# Reading a Binding Surface: Two Helices on a DUF4326 Protein

The target is a DUF4326 domain-containing protein from Streptomyces, and the binder is a 65-residue miniprotein.

Target sequence: MPSRIQRRRTAGWRKPEGCVIVDRTSRFGNPFTVVAAIEARSYTESEARQYTVSAFKQWLAGSRAEWTSEEADRKRERILAGLPLLVGHDLACACAPRALCHADVLLEWATAPDLDERIAKARKHVDRQRAADGLDPMHSSGEAA

Starting binder sequence: SAREELKRILNFMKFYIEYEDVEDKEVLDALKYYKEEYEKAKTEEEFERLFKEAEAFQFEHFFKQ

## The site on the target

The target offers a helix running from E47 past Q58 to A61, a loop from G62 to E66, a patch around R41 and Y43, and a second helical stretch from K121 to Q129. Two binder helices cover this ground. Binder helix 1 lies along target Q58, the G62–E66 loop and H125, while binder helix 3 spans target R41 to S54.

The structures and the outcomes of all trials are computational predictions, not experimental measurements. Whether any design really binds is unknown. Each trial alters the parent sequence, the best design so far. A change is carried forward only if the result is expected to be a stronger binder.

## Helix 1 beside H125

Binder Y19 rests against target H125, R128 and Q129, and its backbone hydrogen-bonds to H125. What happens with Y19I? The variant is expected to be a weaker binder, so the parent sequence stays. I19 keeps only its contact with H125, and the backbone hydrogen bond is gone. Isoleucine's smaller, non-aromatic side chain probably covers less of this surface.

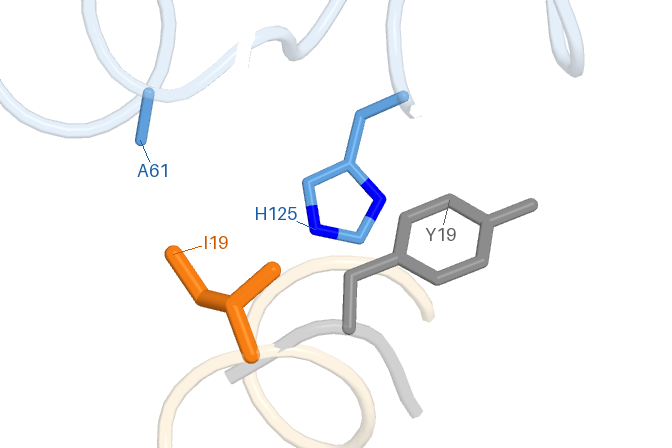
Y19I beside target A61 and H125, with the old side chain in gray, the new one in orange, the target's residues in blue, and the old binder laid onto the new pose. Throughout, dashed lines are the polar contacts of just the one model drawn; the text follows the consensus of the predictions, so the two can differ.

Could a second change alter that result? Y19I/K64L repeats the isoleucine and also replaces binder K64, a loop residue that only grazes target Q50. The pair is predicted to be very harmful. Neither new side chain settles into a reliable position, so the contacts offer no clear reason.

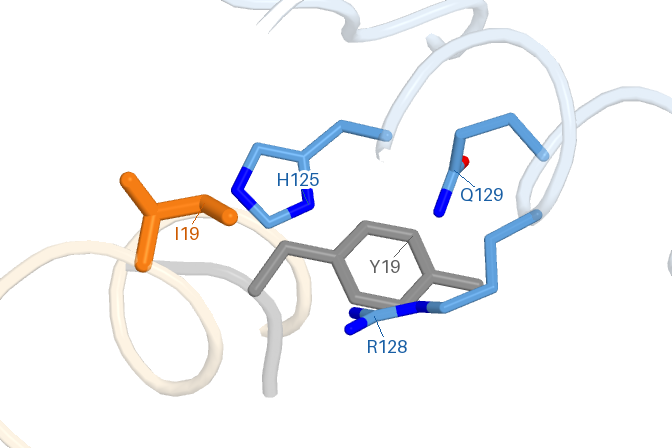
Y19I, from the Y19I/K64L pair, beside target H125, R128 and Q129.

What if the partner is on helix 3 instead? In Y19I/E55K, the residue joining Y19 is binder E55, which touches target R41 and Y43 and forms a salt bridge with R41. This time the variant is expected to be a stronger binder, and it becomes the parent sequence. K55 still lies against R41 and Y43, and its side chain now hydrogen-bonds to R41's backbone. Since Y19I alone is predicted to be harmful, E55K seems to supply the gain in this setting. That backbone hydrogen bond may compensate for the lost salt bridge.

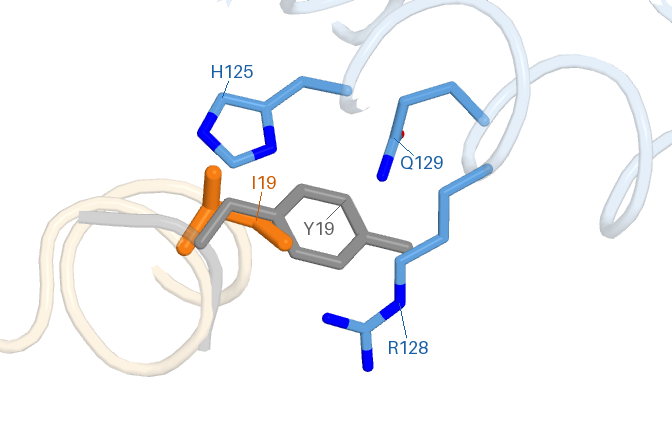
Y19I, from the Y19I/E55K pair, beside target H125, R128 and Q129.

## Around R41 and the S63 loop

How much reach does the R41 patch need? E5D/K55A shortens two binder residues there: E5, which forms a salt bridge with target R41, and K55, with the contacts just described. The result is expected to be a far weaker binder. D5 has no steady contact with the target, and A55 only brushes R41. Both side chains are probably too short to hold their former partners, though the pair cannot show which loss matters more.

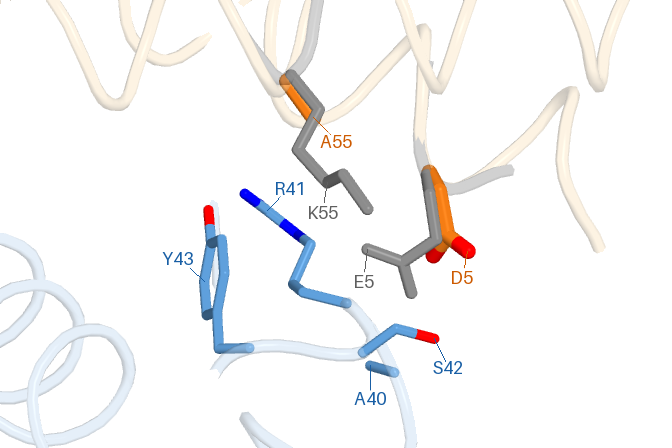
E5D/K55A beside target A40, R41, S42 and Y43.

Next, F15Q, in the middle of helix 1. Binder F15 lies against target Q58, A61, G62, S63 and H125. Is a polar side chain worth giving up that aromatic ring? The prediction is emphatic: F15Q is expected to be a much stronger binder and becomes the parent sequence. The side chain of Q15 hydrogen-bonds to target S63 and Q129 and to the backbone of R64 and A65. Glutamine can probably satisfy polar groups that phenylalanine cannot.

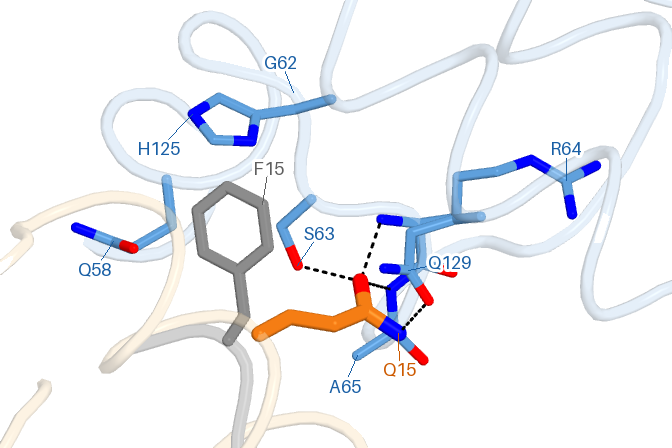
F15Q beside target Q58, G62, S63, R64, A65, H125 and Q129.

## Helix 3, from S54 back to R41

Near the end of helix 3, binder F62 just grazes target S54. Its neighbor F63 sits against Y51 and S54, with a backbone hydrogen bond to S54. Does F62Y/F63K improve this end? It is predicted to be harmful. Y62 gains contact with target Q50, Y51 and S54, but K63 is left skimming Q50. A charged lysine is probably a poor replacement for F63's hydrophobic contact, although the two changes are not separated.

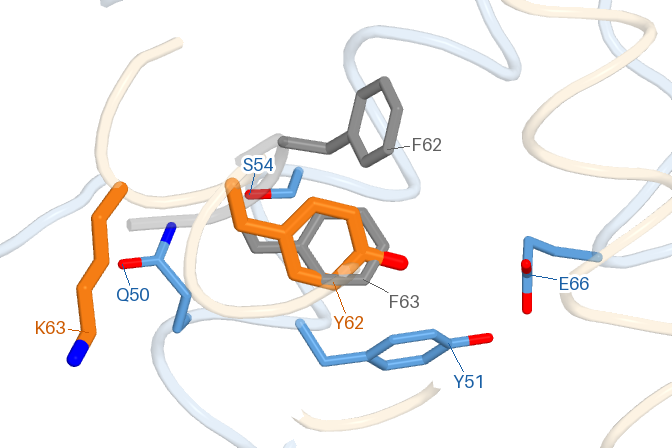
F62Y/F63K beside target Q50, Y51, S54 and E66, with the old binder laid onto the new pose.

Can an aromatic residue and a charged one trade places? K55F/F59K tries it. Binder K55 hydrogen-bonds to R41's backbone and touches Y43, while binder F59 lies against target Y43, E47 and Q50. The exchange is expected to give a far weaker binder. F55 does rest on R41 and Y43, and K59 forms a salt bridge with E47. Those gains apparently don't repay the lost hydrogen bond at 55 and the lost aromatic contact with Y43 and Q50.

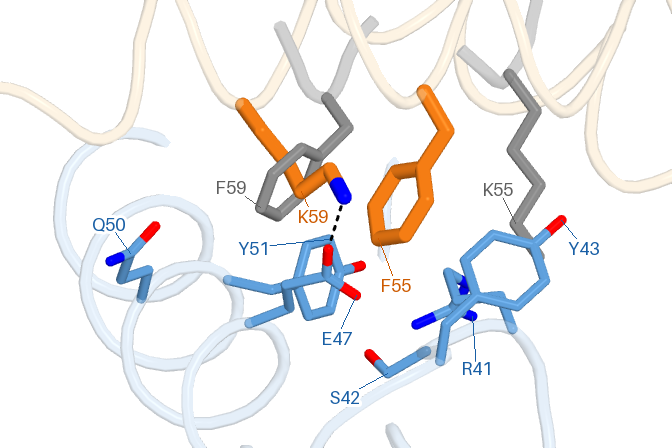
K55F/F59K beside target R41, S42, Y43, E47, Q50 and Y51.

What about E20I/K55L, which puts a hydrophobic residue on each helix? Binder E20 hydrogen-bonds to target Q58, and K55 plays the role already described. This pair is also predicted to be strongly harmful. I20 has no steady contact, and L55 only skims R41 and Y43. Neither hydrophobic side chain can replace the hydrogen bond it removes, which may explain the drop.

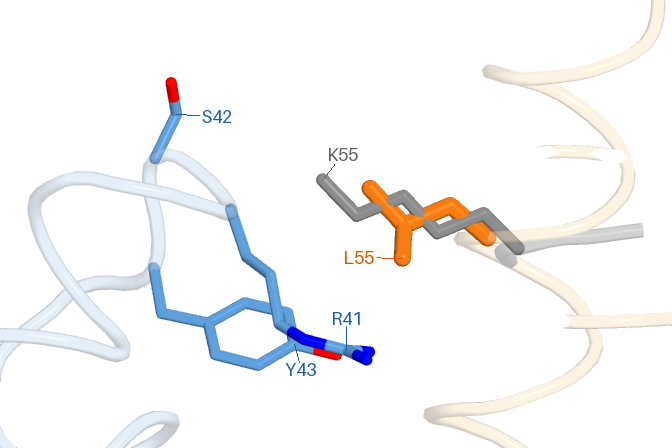
K55L, from the E20I/K55L pair, beside target R41, S42 and Y43.

## Helix 1 at E66, and the tail

Binder R8 forms a salt bridge with target E66, despite sitting close to the like-charged R41. One turn along, binder F12 covers target Q58, A65 and E66. How does R8E/F12L fare? It is expected to be a far weaker binder, and neither new side chain has a dependable position. An acid at position 8 can no longer pair with E66 and would probably be repelled by it. The share due to F12L remains unknown.

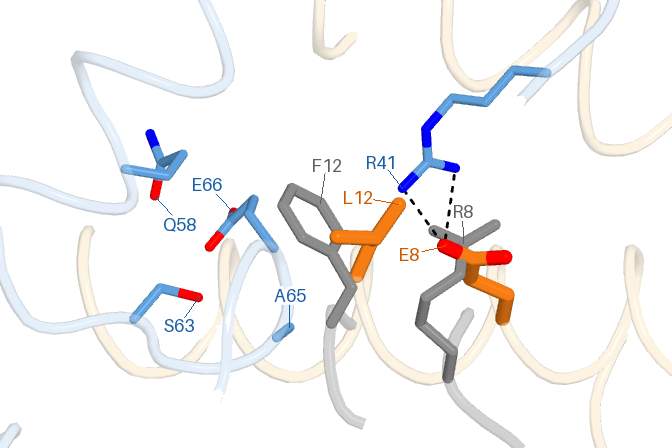
R8E/F12L beside target R41, Q58, S63, A65 and E66.

Does K64 matter, given that it only grazes target Q50? K64G tests it alone, and the change is predicted to be severely harmful. G64 grazes Q50 just as lightly. Farther away, binder E20 loses its hydrogen bond to target Q58, and K55 loses its own to R41's backbone. Nothing at position 64 itself explains why these shift.

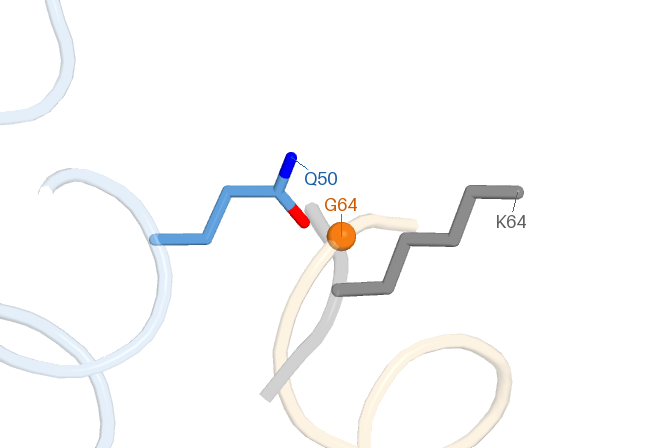
K64G beside target Q50.

## Helix 3 beside Y43, E47 and Q50

Is F59's ring needed, or would a small polar residue do? F59S replaces the side chain that lies against target Y43, E47 and Q50. The variant is expected to be a much weaker binder. S59 hydrogen-bonds to E47 but loses the broader contact with Y43 and Q50, probably because it is so much smaller.

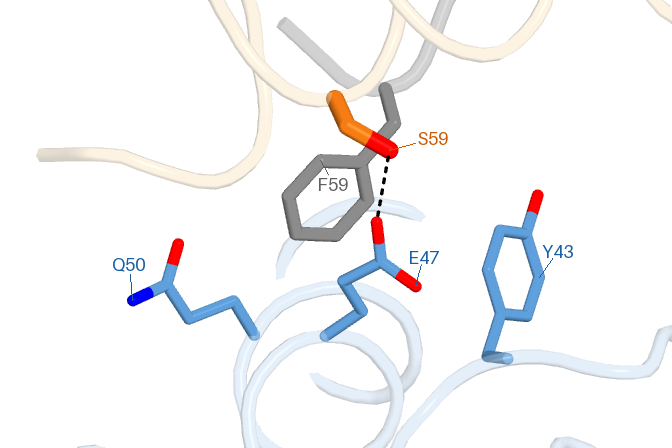
F59S beside target Y43, E47 and Q50.

Beside it, binder Q58 hydrogen-bonds to target E66. Binder Q65, in the tail, touches target Q50 and L100 and hydrogen-bonds to S54, and its backbone bonds to Q50. Would Q58N/Q65M serve as well? No: the pair is predicted to be very harmful. N58 has no steady contact, while M65 keeps its backbone bond and L100 but loses the hydrogen bond to S54. Asparagine's shorter side chain and methionine's lack of polarity are likely reasons, in unknown proportion.

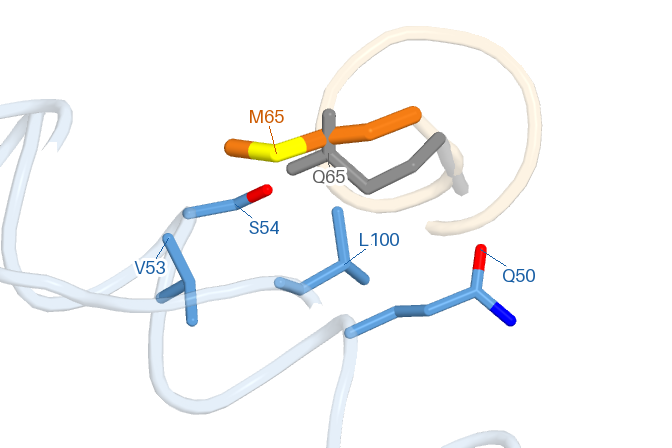
Q65M, from the Q58N/Q65M pair, beside target Q50, V53, S54 and L100.

If serine is too small at 59, is a longer polar residue enough? F59Q faces the same three target residues, and it too is expected to bind far more weakly. Q59 has no reliable position. Size alone seems insufficient, and the missing aromatic, hydrophobic surface is a plausible cause.

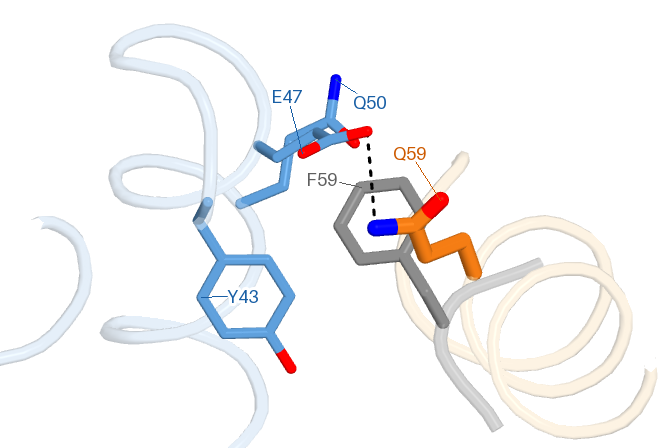
F59Q beside target Y43, E47 and Q50.

## Helix 1 facing A65 and Q129

Could leucine take over from Q15, with its hydrogen bonds to target S63, Q129 and the R64–A65 backbone? Q15L/E20D tries this while shortening E20, which hydrogen-bonds to target Q58. The pair is predicted to be strongly harmful. L15 touches only A65, and D20 has no steady contact. Leucine's side chain cannot hydrogen-bond, which probably contributes.

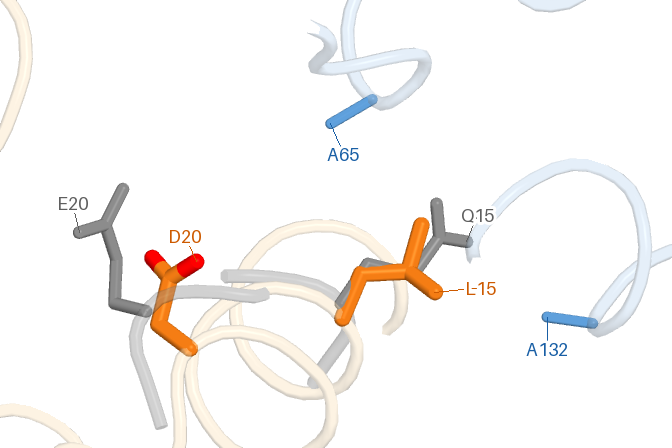
Q15L/E20D beside target A65 and A132, with the old binder laid onto the new pose.

What about residues that hardly meet the target? N11D/L31A changes binder N11, which lightly brushes target A65, and L31 on helix 2, which has no steady contact. The pair is expected to be a stronger binder and becomes the parent sequence. D11 still only brushes A65, and A31 has no steady contact either. The contacts don't explain the gain, and the two changes can't be told apart.

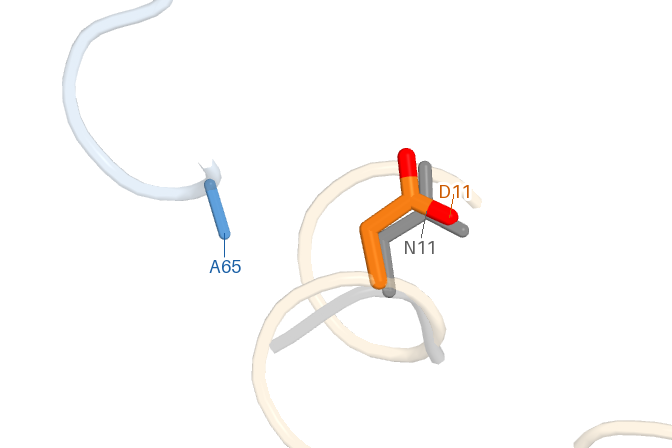
N11D, from the N11D/L31A pair, beside target A65.

Does phenylalanine at 15 suit this newer parent? Q15F/Y16I restores it and also replaces binder Y16, which lies against target Q58. The variant is expected to be a far weaker binder. F15 regains A61, G62, S63 and H125, and I16 still meets Q58, but Q15's hydrogen bonds vanish along with R8's salt bridge to E66. Losing those polar partners probably outweighs the regained hydrophobic contact.

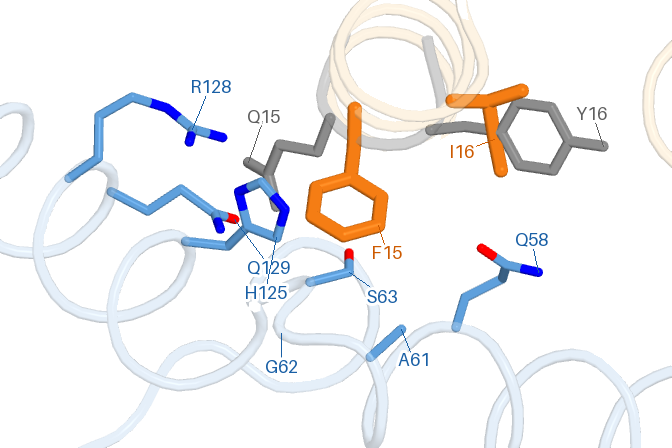
Q15F/Y16I beside target Q58, A61, G62, S63, H125, R128 and Q129.

## The best design

The best design overall is the N11D/L31A variant, which carries Y19I, E55K, F15Q, N11D and L31A. It is expected to be a much stronger binder than the starting sequence.

Final binder sequence: SAREELKRILDFMKQYIEIEDVEDKEVLDAAKYYKEEYEKAKTEEEFERLFKEAKAFQFEHFFKQ

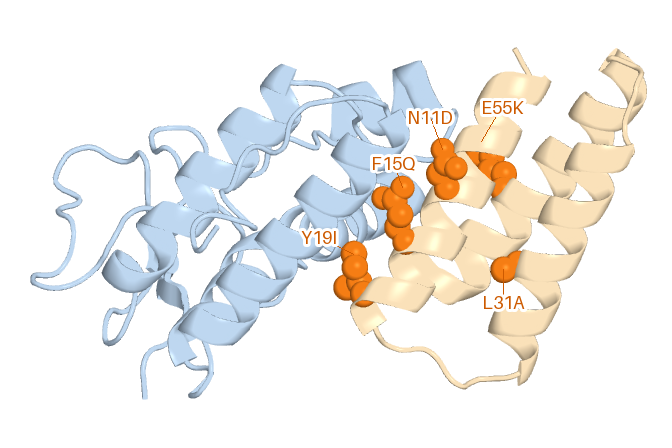
The whole final complex, with the target in pale blue, the binder in pale orange, and the side chains that differ from the start as orange spheres.

## What this target wants from a binder

The predictions favor a polar, hydrogen-bonding side chain at binder position 15, facing target S63, Q129 and the R64–A65 backbone. Glutamine is clearly preferred to phenylalanine there, and leucine fares badly in a pair.

At position 59 they favor an aromatic residue against target Y43, E47 and Q50. Serine and glutamine each fare badly alone, and lysine does so in a pair despite its salt bridge to E47.

Position 55 favors lysine, which reaches R41's backbone. Alanine, phenylalanine and leucine all accompany large predicted losses, but always with a second change.

Other advice is more tentative. Keeping E5 near R41, R8 and binder Q58 near E66, E20 near target Q58, F12 and F63 on their hydrophobic contacts, and Q65 near S54 is prudent, though each was tested only in pairs. K64 deserves caution: glycine is predicted to be harmful alone, and leucine fares badly alongside Y19I, for reasons the contacts don't show. I19 is part of the best design, yet Y19I alone is predicted to be harmful in the starting sequence, so its value may depend on its surroundings.

Above all, the predictions warn against trading a well-placed hydrogen bond for hydrophobic bulk, or F59's ring for a polar group.